# Nanobody substitutions at an arsenate reductase interface

The target is arsenate reductase from Gammaproteobacteria.

Target sequence: METMRVLFLCTGNACRSQMAEGWARELAGDIIKIKSAGIEAHGQNTHAINVMNEVGIDISQQESIRINAEMLEWTDLLVTLCDNAEEQCPVISPHTMKLHLPLADPAKFRGTEEEVLAEFQEAREKVRQRVEYVIEQITASVKK

Starting nanobody (VHH), numbered sequentially: EVQLVESGGGLVQAGGSLRLSCVASGITSGLLMMAWYRQPPGNERDWVATILGDFTNYADSVKGRFTVSRDNAKNTLYLQMNSLEPEDTATYYCWDRIRDIWGQGTLVTVSS

All structures here are computed rather than measured, so every effect on binding is a prediction.

## Trial 1: Ser29→Asp + Asn57→Gln

Binder Ser29, in CDR1, grazes target Val142, while Asn57, in CDR2, rests against target Met97. The modelled complex bearing both changes is likely tighter than the starting one, and this variant becomes the parent sequence.

Gln57 keeps the Met97 contact and adds hydrogen bonds to the backbone of target Thr96 and Lys98, whereas Asp29 remains peripheral. The extra methylene of glutamine plausibly brings its amide within reach of that backbone, although this trial does not separate the two changes.

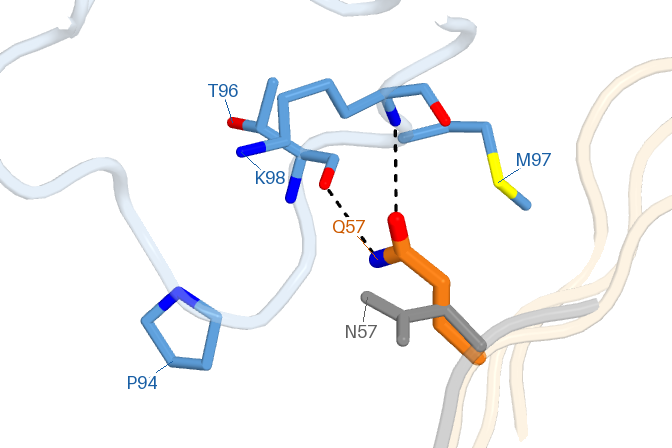
Asn57→Gln is shown with the old side chain in gray, the new one in orange, and target Pro94, Thr96, Met97 and Lys98 in blue. Each close-up shows one of several predicted models, with close polar atoms joined by dashes; some don't hold up in repeat predictions, and the text doesn't count them.

## Trial 2: Leu31→Tyr

Leu31, in CDR1, hydrogen-bonds to target Ser141 through its backbone. Per the model, tyrosine here probably leaves recognition of the target intact, and the parent sequence is retained.

The ring contacts target Thr3, Met4, Ile31, Ile138 and Val142, and the residue hydrogen-bonds to the backbone of target Ile31. Loss of the Ser141 hydrogen bonds may offset this broader contact.

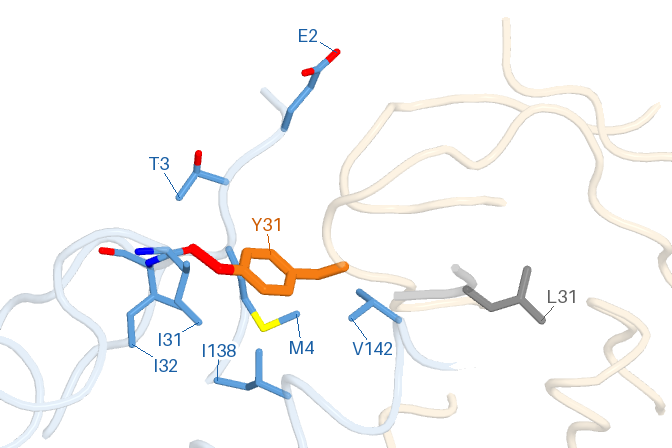
Leu31→Tyr is shown near target Thr3, Met4, Ile31, Ile138 and Val142, with the old binder superimposed on the new pose.

## Trial 3: Asp29→Gly

Binder Asp29 makes only glancing contact with target Ser141 and Val142. Against the target, the glycine variant is predicted to perform on par with the parent sequence, which stays in place.

Gly29 still brushes Val142. The carboxylate appears dispensable, which indirectly points to Gln57 as the more useful change in trial 1.

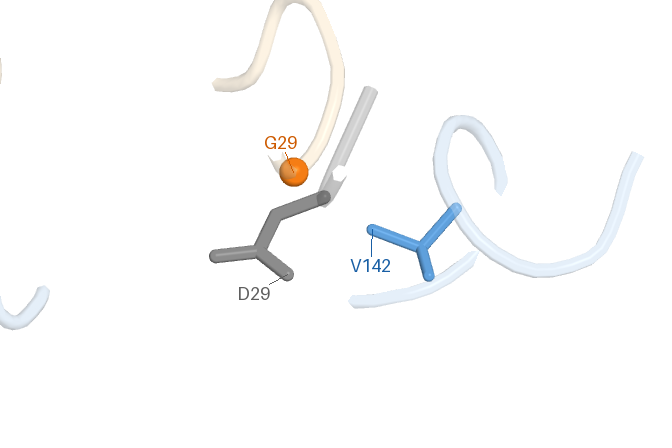
Asp29→Gly is shown beside target Val142.

## Trial 4: Gly53→Asp

Gly53, in CDR2, lies just within reach of Gln137 and Ser141 on a target helix. Changing it to aspartate sharply decreases the binder's predicted affinity, and the change is discarded.

The variant cannot be placed reliably on the target, so its contacts are unknown. There may be no room for a charged side chain beside the helix, or the loop may need the backbone freedom of glycine.

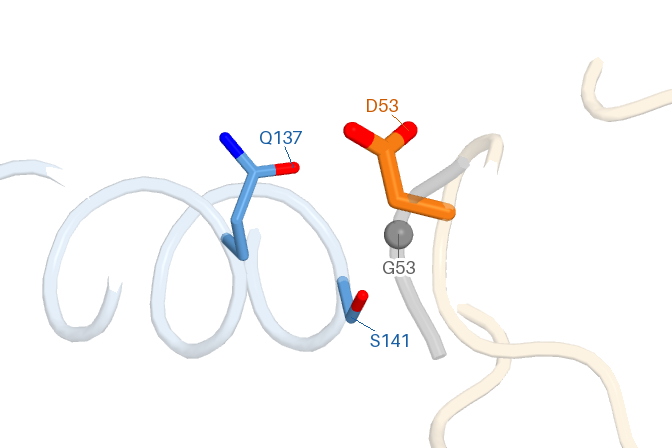
Gly53→Asp is shown with target Gln137 and Ser141.

## Trial 5: Leu31→Arg + Met33→Ile

In CDR1, Leu31 hydrogen-bonds to target Ser141, and Met33 lies against target Met4 and Asp76. With both changes, the binder is expected to hold the target far less firmly, and neither is kept.

Arg31 exchanges the Ser141 bonds for a bond to the backbone of target Ile31. Ile33 keeps Met4 but loses Asp76, and binder Arg97, in CDR3, loses its hydrogen bonds to target Thr75 and His95. Because Tyr31 makes a similar exchange without penalty, the shorter, branched Ile33 is a reasonable suspect, but the new charge at position 31 could also contribute.

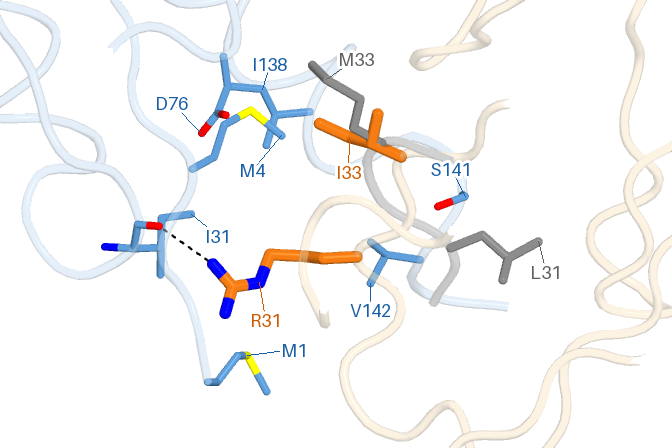
Leu31→Arg + Met33→Ile is shown with target Met4, Ile31, Asp76 and Ser141.

## Trial 6: Leu32→Ser + Gln57→Lys

Leu32, in CDR1, skims target Ile138, Ser141 and Val142, while binder Gln57 bonds to the backbone of target Thr96 and Lys98. The modelled complex is likely no tighter or looser than that of the parent sequence, which is retained.

Ser32 forms a backbone hydrogen bond to Ser141, and Lys57 bonds to the backbone of target Ser93, Pro94 and Thr96. Binder Arg97 gains a salt bridge with target Glu2 but releases Thr75 and His95. These gains and losses may roughly cancel.

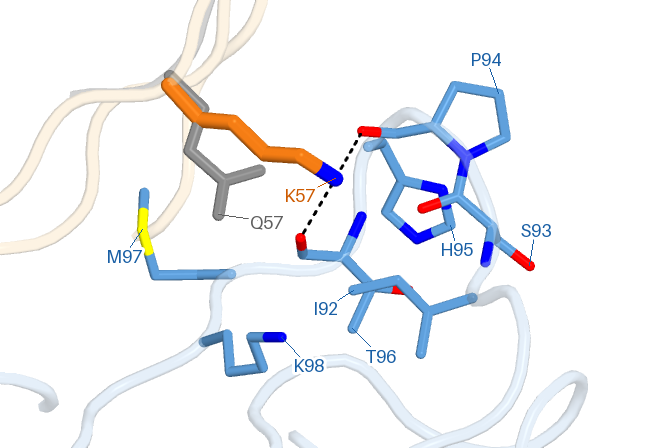
Gln57→Lys is shown along the target segment from Ile92 to Lys98.

## Trial 7: Leu32→Ile

Binder Leu32 is again in loose contact with target Ile138, Ser141 and Val142. Per the model, isoleucine probably enhances recognition of the target, and it enters the parent sequence.

Ile32 itself only grazes target Met4 and Ser141, so its direct contacts do not explain the gain. Elsewhere, binder Thr50 bonds to the backbone of target His95, binder Trp95 meets that histidine, and binder Ile98 reaches target Met1, although Arg97 loses some contacts. The β-branched side chain may subtly alter how the binder sits.

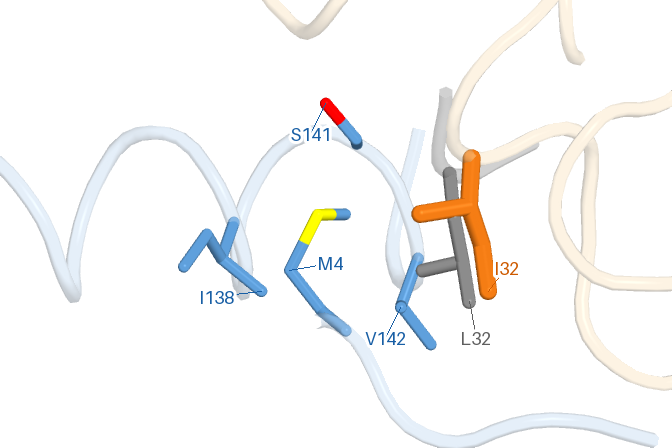
Leu32→Ile is shown with target Met4, Ile138, Ser141 and Val142.

## Trial 8: Leu52→Gln

Leu52, in CDR2, nestles against target Met4, Leu77 and Met97. The glutamine variant is predicted to perform far worse than the parent sequence and is set aside.

No dependable bound arrangement emerges. Since the leucine's partners are all nonpolar, the likely cost is burying an amide where it has little to hydrogen-bond with.

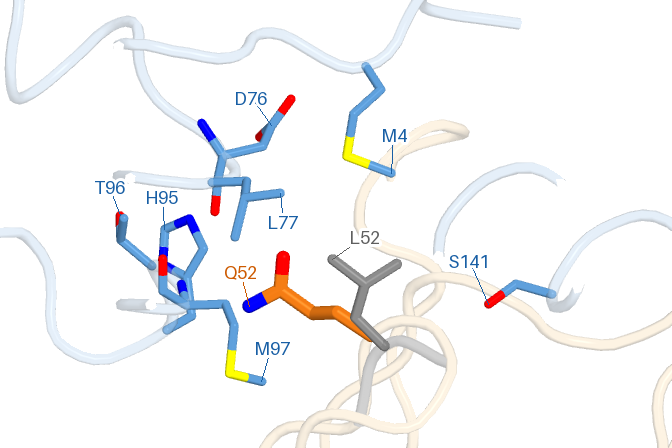
Leu52→Gln is shown near target Met4, Leu77 and Met97, with the variant superimposed on the earlier design's pose.

## Trial 9: Phe55→Thr + Gln57→Lys

In CDR2, Phe55 covers target Met97, Leu99, Tyr133 and Gln137, and Gln57 bonds to the target backbone at Thr96 and Lys98. Together the changes decrease the binder's computed affinity, so the parent sequence stands.

Thr55 keeps Met97 and Leu99 but no longer reaches the helix residues Tyr133 and Gln137. Lys57 makes the same contacts as in trial 6. The smaller footprint at position 55 may account for the decline, although neither change is tested alone.

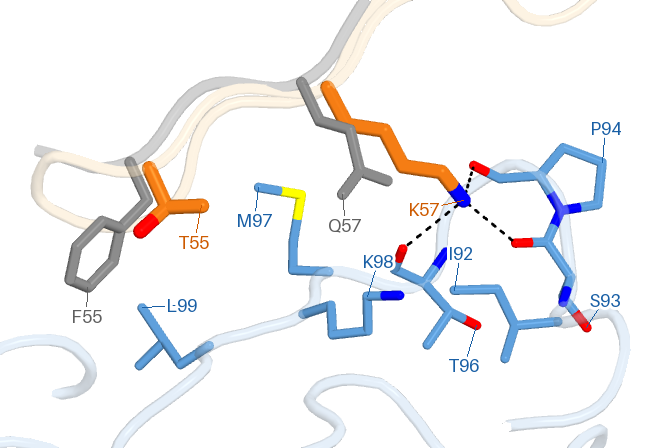
Phe55→Thr + Gln57→Lys is shown with target Ser93, Pro94, Thr96, Met97, Lys98 and Leu99.

## Trial 10: Asp29→Pro

Binder Asp29 now sits at the fringe of target Met1 and Val142. With proline, the binder is expected to hold the target about as firmly, and the parent sequence is unchanged.

Pro29 makes fuller contact with Val142, and no other contacts are gained. The similar results with aspartate, glycine and proline suggest that this position contributes little.

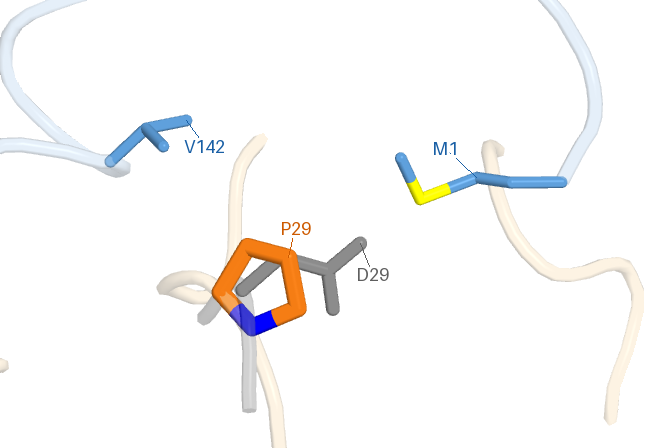
Asp29→Pro is shown with target Met1 and Val142.

## Trial 11: Leu52→Phe + Phe55→Asn

Binder Leu52 contacts target Met4, Leu77 and Met97, while binder Phe55 spans target Met97, Leu99, Tyr133 and Gln137. The modelled complex bearing both changes is likely tighter, and the variant becomes the parent sequence.

Phe52 keeps the leucine's partners and extends to target Leu99, Gln137 and Ile138. Asn55 stays against Leu99 and hydrogen-bonds to Tyr133, and binder Arg97 gains bonds to the backbone of target Thr75 and His95. The changes may be complementary, with a ring at 52 bridging the target's strands and helix while a smaller residue at 55 makes room.

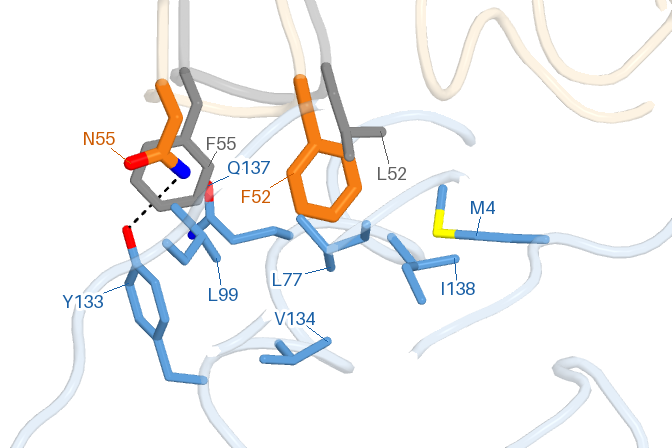
Leu52→Phe + Phe55→Asn is shown with target Met4, Leu77, Leu99, Tyr133, Gln137 and Ile138.

## Trial 12: Gln57→Lys + Ile98→Leu

Binder Gln57 now bonds to the backbone of target Pro94, Thr96 and Lys98, and Ile98, in CDR3, lies against target Glu2, Met4 and Asp76. Per the model, the two changes probably impair recognition, and they are not carried forward.

Lys57 lacks the bond to Lys98. Binder Leu98 keeps Met4 and gains target Met1 and a backbone hydrogen bond with Glu2, but leaves Asp76. Binder Arg97 also loses its bond to the His95 backbone. Either change could be responsible.

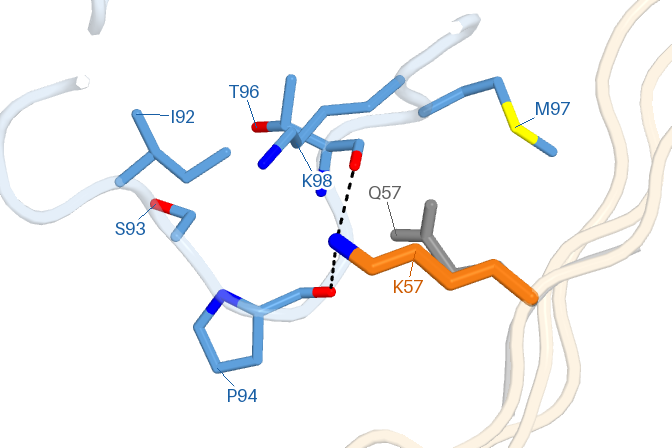
Gln57→Lys is shown with target Pro94, Thr96, Met97 and Lys98.

## Trial 13: Asp29→Trp + Ile32→Asn

In CDR1, Asp29 brushes target Val142 and Ile32 now rests on target Ile138. The double variant is predicted to perform far worse than the parent sequence and is dropped.

Trp29 lies against Val142, but Asn32 only skims target Met4, Ile138 and Ser141. The hydrogen bond from binder Asn55 to target Tyr133 also disappears. Weakened nonpolar contact at 32 is a possible cause, but polarity alone is an incomplete explanation, since serine is tolerated in the setting of trial 6. The bulk of tryptophan may also matter.

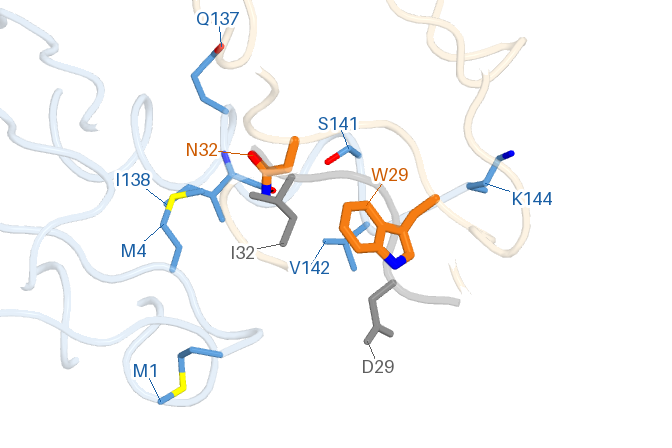
Asp29→Trp + Ile32→Asn is shown with target Met4, Ile138, Ser141 and Val142.

## Trial 14: Asn55→Phe + Gln57→Asn

Binder Asn55 hydrogen-bonds to target Tyr133, and Gln57 to the target backbone at Pro94, Thr96 and Lys98. Restoring the starting residue at both positions greatly decreases predicted affinity, so the parent sequence is kept.

Phe55 recovers its earlier contacts at the expense of the Tyr133 hydrogen bond, and Asn57 makes none of the backbone bonds. Binder Ile32 also shifts from target Ile138 to Val142. Asparagine is probably too short at 57, and the rings at 52 and 55 may compete for target Met97, Leu99 and Gln137.

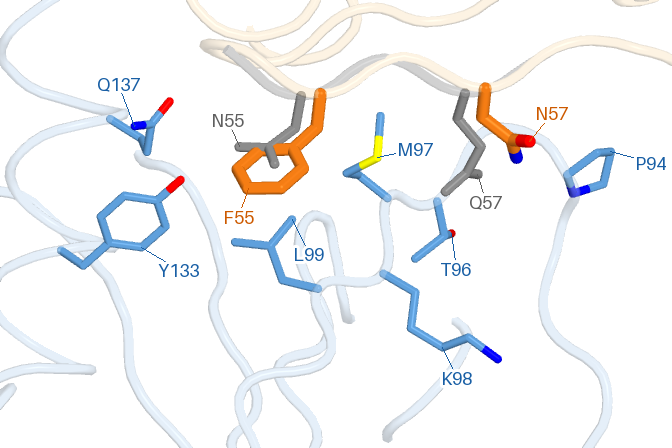
Asn55→Phe + Gln57→Asn is shown with target Pro94, Thr96, Met97, Lys98, Leu99, Tyr133 and Gln137.

## Trial 15: Gly30→Arg + Leu31→Gly

In CDR1, Gly30 lightly contacts target Ser141 and Val142, and Leu31 now only grazes Ser141. With both changes, the binder is expected to hold the target about as firmly, and the parent sequence is retained.

Arg30 lies against Ser141 and hydrogen-bonds to the backbone of target Ala140 and Ser141, while Gly31 remains marginal. Bonds at the edge of an interface compete with water and may scarcely repay the cost of ordering a long side chain.

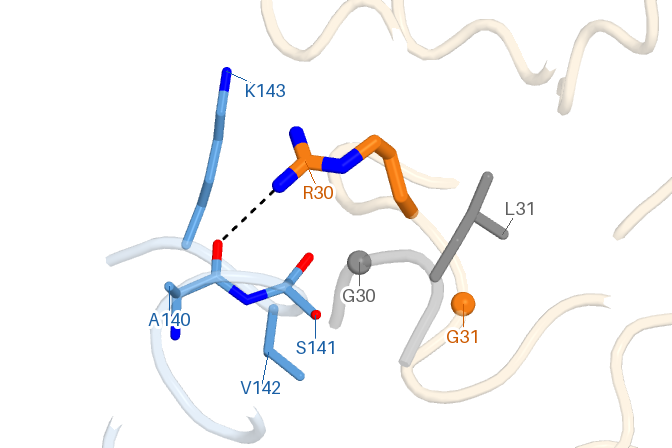
Gly30→Arg + Leu31→Gly is shown with target Ala140, Ser141, Val142 and Lys143.

## Ser29→Asp + Leu32→Ile + Leu52→Phe + Phe55→Asn + Asn57→Gln

The best design overall combines the changes from trials 1, 7 and 11. It is predicted to bind far better than the starting nanobody, and its interface is modelled with confidence.

Final sequence: EVQLVESGGGLVQAGGSLRLSCVASGITDGLIMMAWYRQPPGNERDWVATIFGDNTQYADSVKGRFTVSRDNAKNTLYLQMNSLEPEDTATYYCWDRIRDIWGQGTLVTVSS

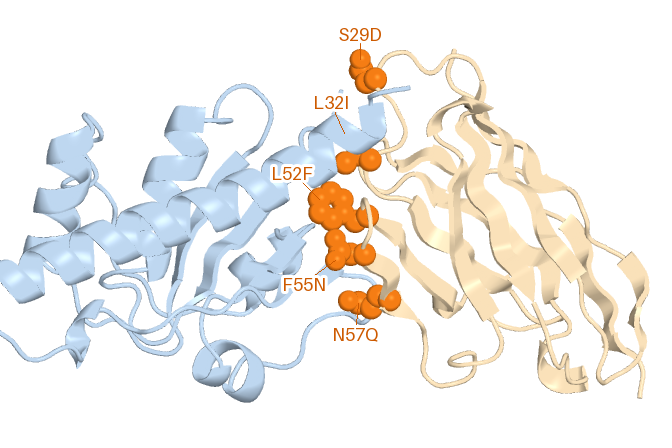
The whole final complex is shown with the target in pale blue, the binder in pale orange, and side chains that differ from the start as orange spheres.

## What the predictions favor

The predictions favor a large nonpolar side chain at binder position 52, covering target Met4, Leu77 and Met97 and preferably reaching Leu99 and Ile138. The best pairing tried is Phe52 with the smaller Asn55, which hydrogen-bonds to target Tyr133. At 57, glutamine appears to have the right length to bond with the target backbone from Pro94 to Lys98.

Around this CDR2 core, isoleucine is preferred at binder position 32, beside target Ile138. The best design also retains binder Met33 and Ile98 against target Met4 and Asp76, framework Trp47 against target Pro94 and His95, and Arg97 in a salt bridge with Asp76. Trp47 and Arg97 are never varied, so their roles rest on contacts alone. Binder positions 29 to 31 accept several side chains, but added contacts there bring no evident gain.

The predictions argue most directly against glutamine at 52 and aspartate in place of Gly53. With less certainty, because the changes come in pairs, they also disfavor Arg31 with Ile33, Trp29 with Asn32, Lys57 with either Thr55 or Leu98, and a return to Phe55 and Asn57 once Phe52 is present.